# Side-chain edits in a minibinder for a tetracyclin repressor-like domain

## The starting interface

The target was the tetracyclin repressor-like C-terminal domain-containing protein from Catellatospora, possibly a single domain of it, and the binder was a 94-residue minibinder. Every statement here about structure or binding rests on computation, not on experiment.

Target sequence: MAPNERAAWHGYLLVIEGVAPVVRQARGRGEATAEFAALHAHLDRHAVAWGLDGLRLLGVATRAHVMHRRGDHETAFTLLQALARRLFAMSSPTAAGRRGDSWR

Starting binder sequence: DEDEDEDEEEEEEEEEEDEVWIEVDDRGEIKRLANSLVSAFRKLIKAASEKGDPPKLREVIREFLELLAEFAEELPKEDLRELEEIVEEAVRRR

Predicted complex (target, then binder):
């Protein structure tokens, strides 16, 4: 697995195993702060290598974090699902080759 | 031992390896995220400018403007102003 694909896989796991479960069960604001911090650090580390996708990933992750802090956990979870789908596709380019930038 | 001395010389932080997150509250975390976006944007703009790739430059700017619109309600004005200046300079070259 190429380094950028491996990094995308790791990001995917941070979302589905780290952030998303906490946000799904969240009752208060800020419960997933540490999980979001780990995700953001990972995305920031690899954003330049991913190019435009990296900028988009950071943007979606930040939106999800903001929605979680505002208490809109449903929107946050939806954004995290979109983020996970993109990261998964980036970890396996063959499966995602036709739809490179269609994710919102 | 008033570790931060109310001045601004906060280098006391390096004495503990895991205290980094204690100073990061809600506002500090969002600002850090905004700075990450600005940093990524600047690097992508620089790369596109060095290669003389106007379509790529335009694409990065368009994406960033869209992200800014999403955050206009949440980001501090100082961060937005910095981002706007970068974008404005790039647009002027179009």
């Amino acid at each position: 697995m190429a380094p950028n694909e491996r990094a995308a896989w790791h990001g995917y796991l941070l979302v589905i195993e780290g952030v998303a479960p906490v946000v799904r069960q969240a009752r208060g604001r800020g419960e997933a702060t540490a999980e979001f911090a780990a995700l953001h650090a990972h995305l920031d580390r690899h954003a330049v290598a991913w190019g435009l996708d990296g900028l988009r990933l950071l943007g979606v992750a930040t939106r999800a974090h903001v929605m979680h802090r505002r208490g809109d956990h449903e929107t946050a979870f939806t954004l995290l699902q979109a983020l996970a789908r993109r990261l998964f596709a980036m970890s396996s380019p063959t499966a995602a080759g036709r739809r490179g930038d269609s994710w919102r | 031992d008033e570790d931060e001395d109310e001045d601004e010389e906060e280098e006391e932080e390096e004495e503990e390896e895991d205290e980094v997150w204690i100073e990061v509250d809600d506002r500090g975390e969002i600002k850090r995220l905004a700075n990450s976006l600005v940093s990524a944007f600047r690097k992508l703009i620089k790369a596109a400018s060095e290669k003389g790739d106007p379509p790529k430059l335009r694409e990065v700017i368009r994406e960033f403007l869209e992200l800014l619109a999403e955050f206009a309600e949440e980001l501090p004005k100082e961060d937005l102003r910095e981002l706007e200046e970068i974008v404005e300079e790039a647009v002027r070259r179009r």

The binder lay against a helical face of the target. On its helix 1, L33 met target H40, T62 and H65, L37 met target L58, and L44 met target G51 and L55. Binder S36 hydrogen-bonded to target D44, and binder D26 formed a salt bridge with target R69.

On helix 2, binder E63, F64 and L67 gathered around target L55, while binder E63 and E70 formed salt bridges with target R56 and R63, respectively. In the following loop, binder F71 rested on target T62 and R63. Each candidate was made by editing the best design so far and was compared with it.

## The region around target L52 and R56

K43F/E63K was predicted to diminish binding. Binder K43, on helix 1, had rested on target V48, and E63 had lain along target L52 and L55 while pairing with R56. The candidate could not be placed reliably on the target. A lysine beside that arginine may be repelled, but the two edits were not separated.

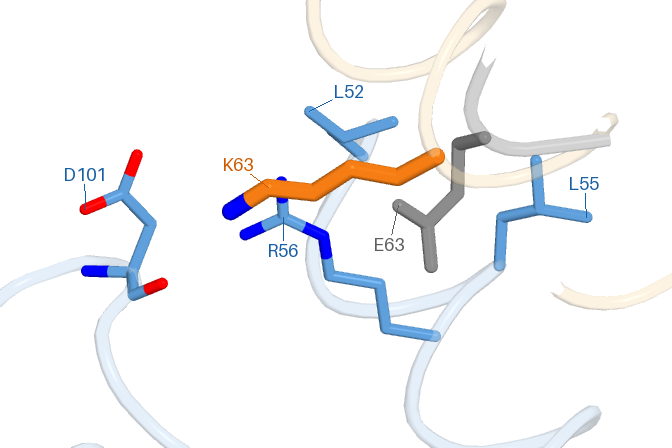
E63K near target L52, L55, R56 and D101, with the candidate laid onto the earlier pose, the old side chain gray, the new one orange and target residues blue. Each close-up shows one of several predicted models, with close polar atoms joined by dashes; the text follows the consensus of the predictions, so the two can differ.

E63D alone was also predicted to diminish binding, and its placement was again uncertain. Aspartate keeps the negative charge but is one carbon shorter, so charge was evidently not sufficient. The smaller polar side chain may suit target L52 and L55 poorly.

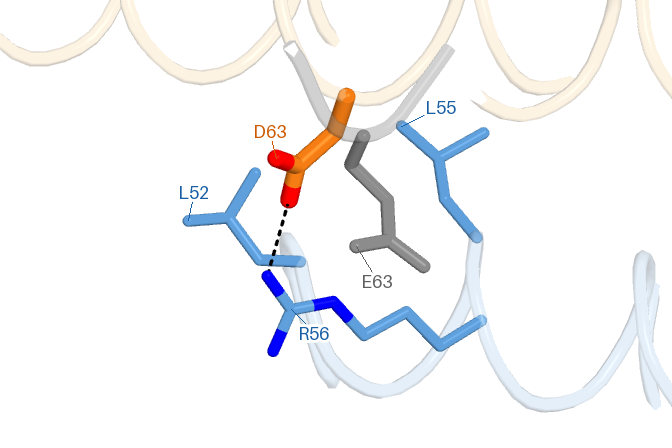
E63D with target L52, L55 and R56.

The prediction for L44P/E63N was likewise diminished binding, with no dependable model of the complex. Proline could disrupt helix 1 where L44 had covered target G51 and L55, and asparagine offers little nonpolar surface to the target's leucines. Either edit could have been responsible, and the starting design remained the best so far.

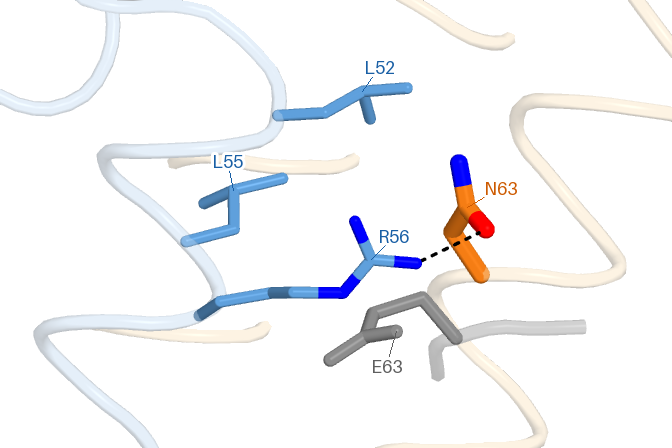
E63N with target L52, L55 and R56.

## Helix 1 and nearby positions

L33F/L37M left predicted binding about the same and was not kept. Binder F33 retained the leucine's contacts with target H40 and T62 but not H65, and M37 met target L58 as before. This stretch of helix 1 seemed to accept other nonpolar side chains without benefit.

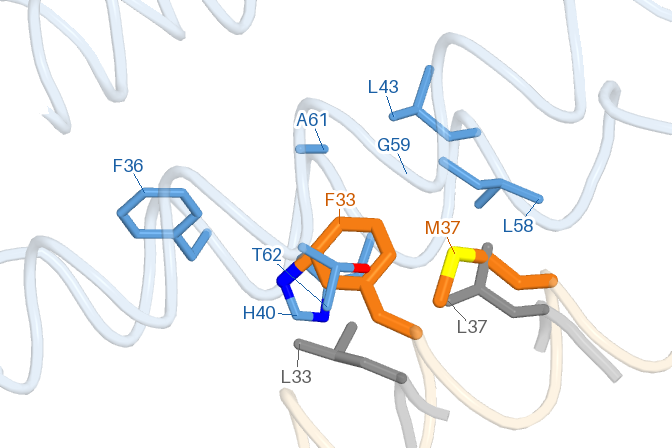
L33F/L37M among target F36, H40, L43, L58, G59, A61 and T62.

A40V was predicted to boost binding. The alanine, on helix 1, had only grazed target A47, L55 and L58, whereas valine sat firmly against them. Its added methyl groups probably filled spare room in this nonpolar patch. Although binder S36 lost its packing against target D44, the candidate became the best design so far.

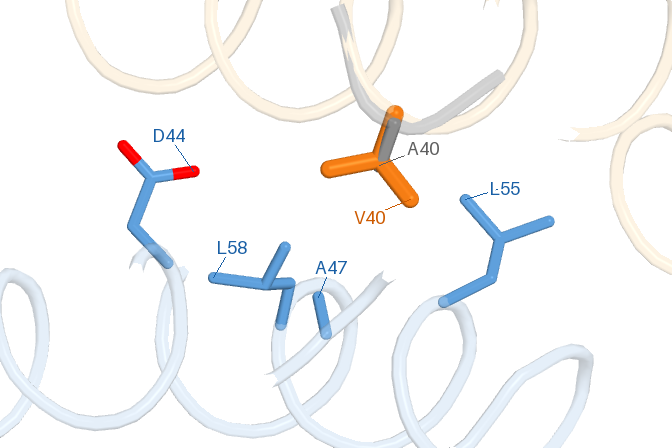
A40V with target D44, A47, L55 and L58.

I22R made no appreciable difference to predicted binding and was set aside. Neither side chain at this helix 1 position held a consistent contact with the target, which may explain why a new charge mattered so little.

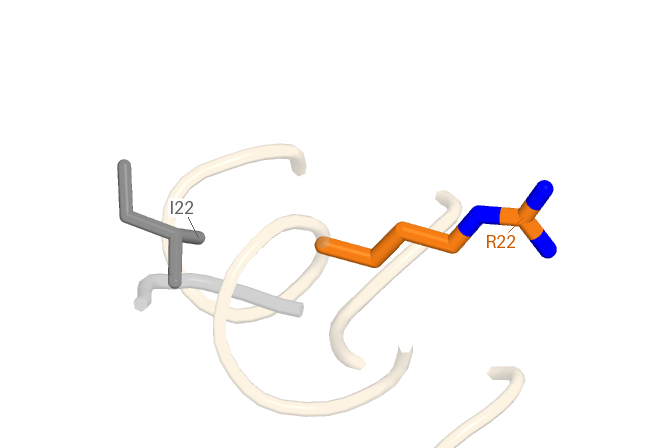
I22R, with the old binder laid onto the new pose and no target residue close enough to draw.

L33Q/L67I was predicted to boost binding and was carried forward. Where leucine had made only nonpolar contacts, Q33 hydrogen-bonded to target H40 and H65, as suits an amide between histidines. On helix 2, I67 kept the contacts with target L55 and G59. The binder also changed position: its D26 gained hydrogen bonds to target T33 and H65, and its E29 reached target A37 but lost a salt bridge to R69. The new hydrogen bonds are a plausible cause, though neither edit was tested alone.

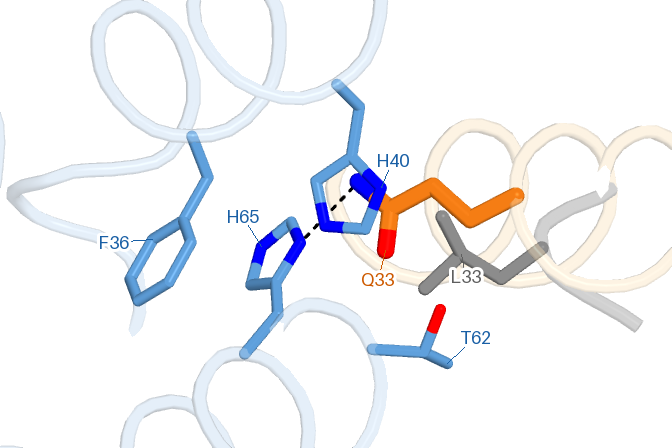
L33Q with target F36, H40, T62 and H65.

With E23D/L75A, predicted binding was essentially unchanged, and the edits were dropped. Position 23 on helix 1 stayed clear of the target, and loop position 75 went from no regular contact to a faint one with target M67. Binder L37 additionally reached target G59, with no evident benefit.

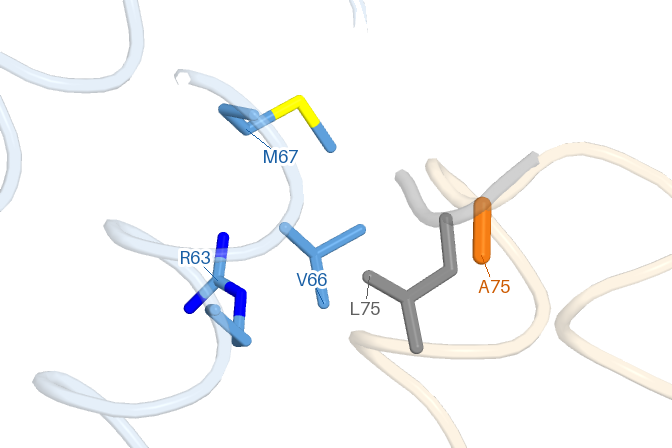
L75A with target R63, V66 and M67.

## Both helices and the following loop

L44F/E74V was predicted to diminish binding and was discarded. F44 added target V48 to the leucine's contacts with G51 and L55, while loop position 74 traded a marginal contact with target R70 for one with R69. The binder moved, and its E29 met target T33. The ring may have been too bulky, or the acid may have been missed near the arginines, but the contacts did not settle this.

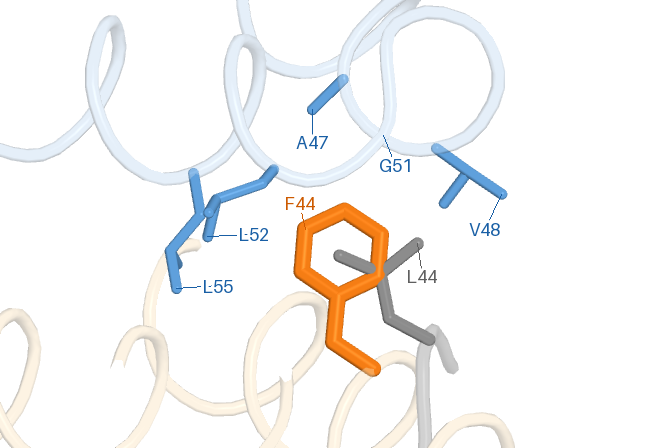
L44F with target A47, V48, G51, L52 and L55.

E23Q/L37T was predicted to boost binding and became the best design so far. Position 23 still lay away from the target. T37 only brushed target H40, D44, L55 and L58, whereas leucine had pressed against L58, and binder E29 gained contact with target T33. These contacts did not readily explain the improvement.

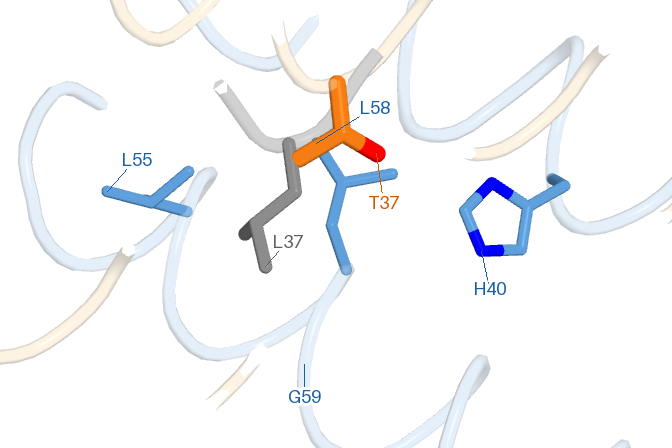
L37T with target H40, L55, L58 and G59.

E63V had little effect on predicted binding and was not adopted. Valine kept the glutamate's contacts with target L52, L55 and R56 but gave up the salt bridge, which was therefore dispensable in this background. Nonpolar contact without a positive charge may be what matters here, although lysine, aspartate and asparagine had been tried only in the starting design.

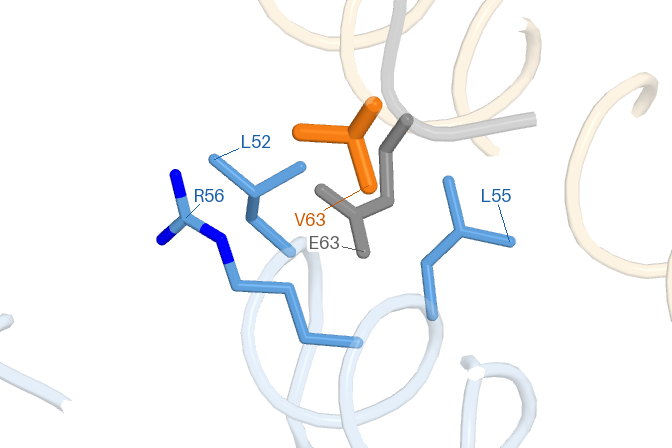
E63V with target L52, L55 and R56.

F71A/D79S was predicted to diminish binding, so the best design so far stood. The ring of binder F71 had rested on target T62, and alanine no longer reached the target. Position 79, on helix 3, was outside the interface before and after. Removing the ring is the likelier cause, though it was not isolated, and a new contact between binder F41 and target L55 did not compensate.

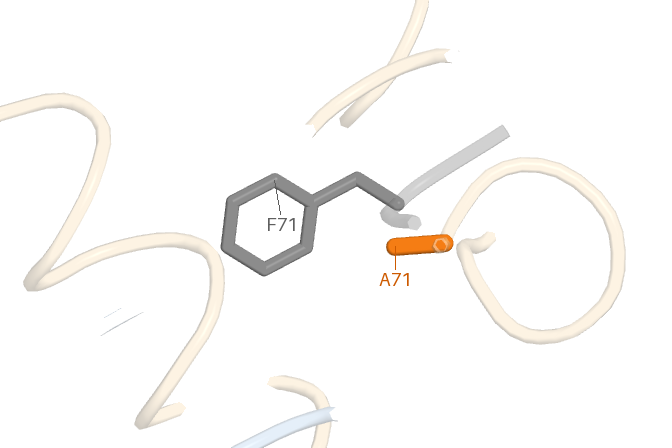
F71A, with the old binder laid onto the new pose and no target residue near enough to show.

## Helix 2 and the target's arginines

For I67V/E70M, the prediction was a boost in binding, and both edits were kept. V67 still met target L55 and G59. M70 gave up the salt bridge to target R63 but lay across target G59, V60 and R63, with a backbone hydrogen bond to that arginine. Elsewhere, binder T37 met target L58, binder V60 met target L52, and binder E66 paired with target R56. A flexible nonpolar chain may cover this surface better than an acid, although the valine could have contributed.

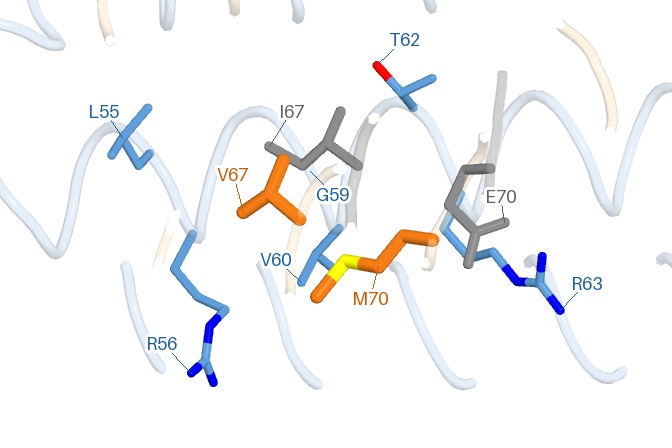
I67V/E70M with target L55, R56, G59, V60, T62 and R63.

I22R/F64W was predicted to boost binding as well, giving a new best design so far. R22 came just within reach of target G30, and W64, on helix 2, met target L55 as phenylalanine had. Binder D26 gained contact with target G30 and H65, and binder Q33 with H65. Lost were a hydrogen bond from Q33 to target T62, the contact of binder E63 with target L55, and a salt bridge from binder E74 to target R69. The earlier neutral result for I22R points to the larger ring, but the background had since changed.

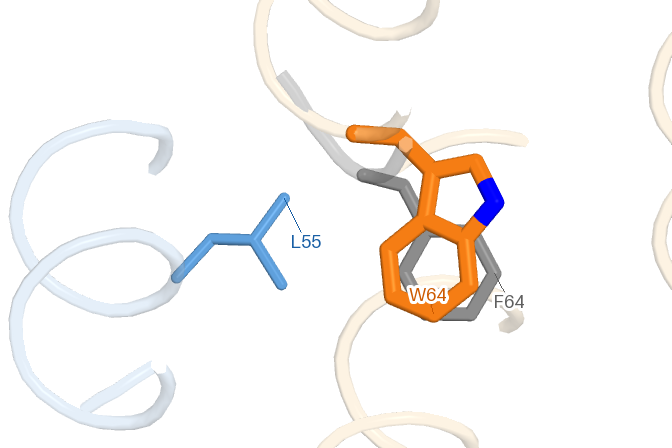
F64W with target L55.

V67I/M70D was predicted to diminish binding sharply and was not kept. I67 met target L55 and G59, where valine had by then met L55 and R56. D70 formed a salt bridge with target R63 but lost the methionine's reach over target R56, G59 and V60, along with the backbone hydrogen bond. Several helix 1 contacts also disappeared, including that of binder I30 with target V66. Regaining the contacts just lost by binder E63 and E74 did not offset this.

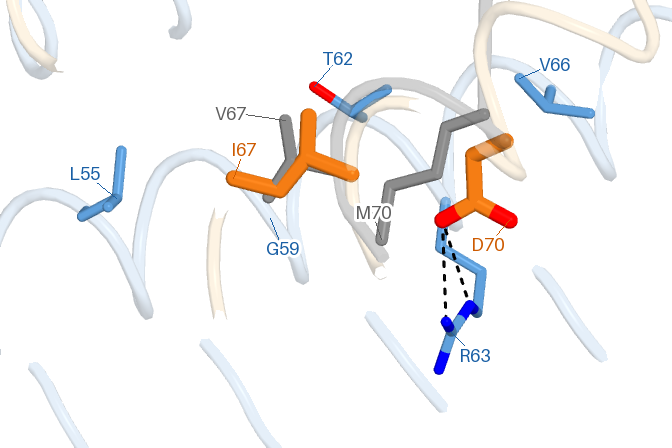
V67I/M70D near target L55, G59, T62, R63 and V66, with the old binder laid onto the new pose.

R27L/E74D, too, was predicted to diminish binding by a large margin and was dropped. On helix 1, L27 kept the arginine's contact with target R69 while removing a close approach of like charges. D74, like glutamate, touched target V66 and paired with R70. The contacts did not account for so large a loss, and neither edit could be singled out.

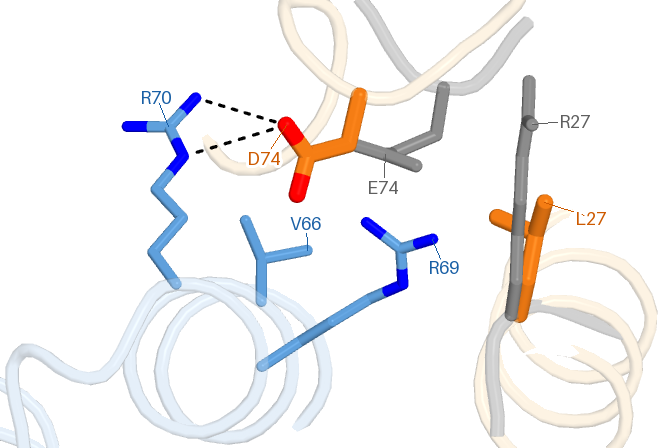
R27L/E74D with target V66, R69 and R70.

M70D on its own was predicted to diminish binding greatly. Aspartate again paired with target R63 but left target R56, G59 and V60 behind. Contacts of binder Q33 with target H65, V67 with target R56 and F71 with target G59 were also lost, although V67 gained target G59. The edit was thus sufficient for a large loss without V67I, suggesting that broad coverage was worth more here than an ion pair.

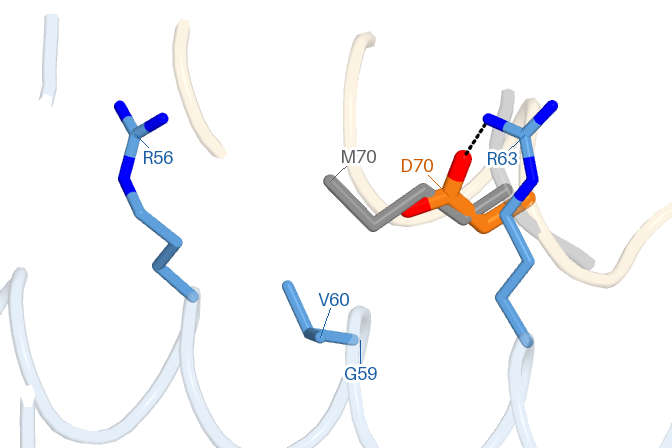
M70D with target R56, G59, V60 and R63.

## The final complex

The best design overall was the I22R/F64W candidate, which carried I22R/E23Q/L33Q/L37T/A40V/F64W/L67V/E70M relative to the start. Its interface was modelled with confidence, and it was predicted to bind far better than the starting design.

Final binder sequence: DEDEDEDEEEEEEEEEEDEVWRQVDDRGEIKRQANSTVSVFRKLIKAASEKGDPPKLREVIREWLEVLAMFAEELPKEDLRELEEIVEEAVRRR

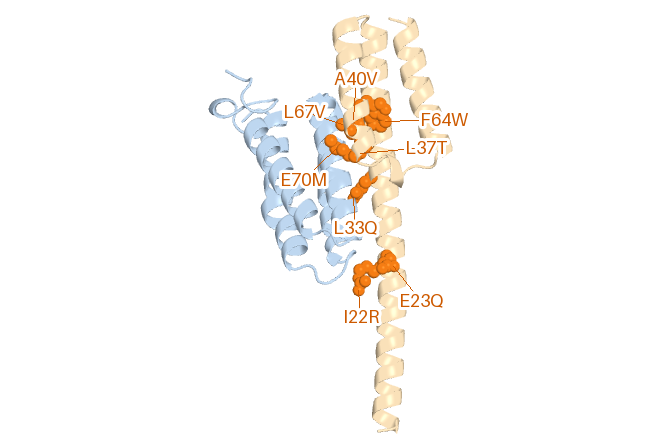
The whole final complex, with the target pale blue, the binder pale orange and side chains that differ from the start as orange spheres.

## What this target wants from a binder

The predictions favored nonpolar cover of the target surface from A47 to T62. The clearest evidence came from single edits: valine did better than alanine at binder position 40, against target A47 and L58, and methionine did far better than aspartate at 70, across target R56 to R63. With less direct support, they favored leucine at 44, tryptophan at 64 and valine at 67 around target L55, a small threonine at 37 beside target L58, and phenylalanine at 71 over target T62.

Around this core, the favored design used polar partners. Binder Q33 and D26 hydrogen-bonded to target H65, and binder S36 to target D44. Acids at binder positions 63 and 66 paired with target R56, and those at 73 and 74 with target R70, although valine served about as well at 63.

The predictions argued against aspartate at binder positions 63 or 70, even with a target arginine nearby. They also disfavored the combinations containing lysine or asparagine at 63, proline or phenylalanine at 44, or alanine at 71, as well as R27L/E74D, though individual responsibility in those pairs remained unresolved.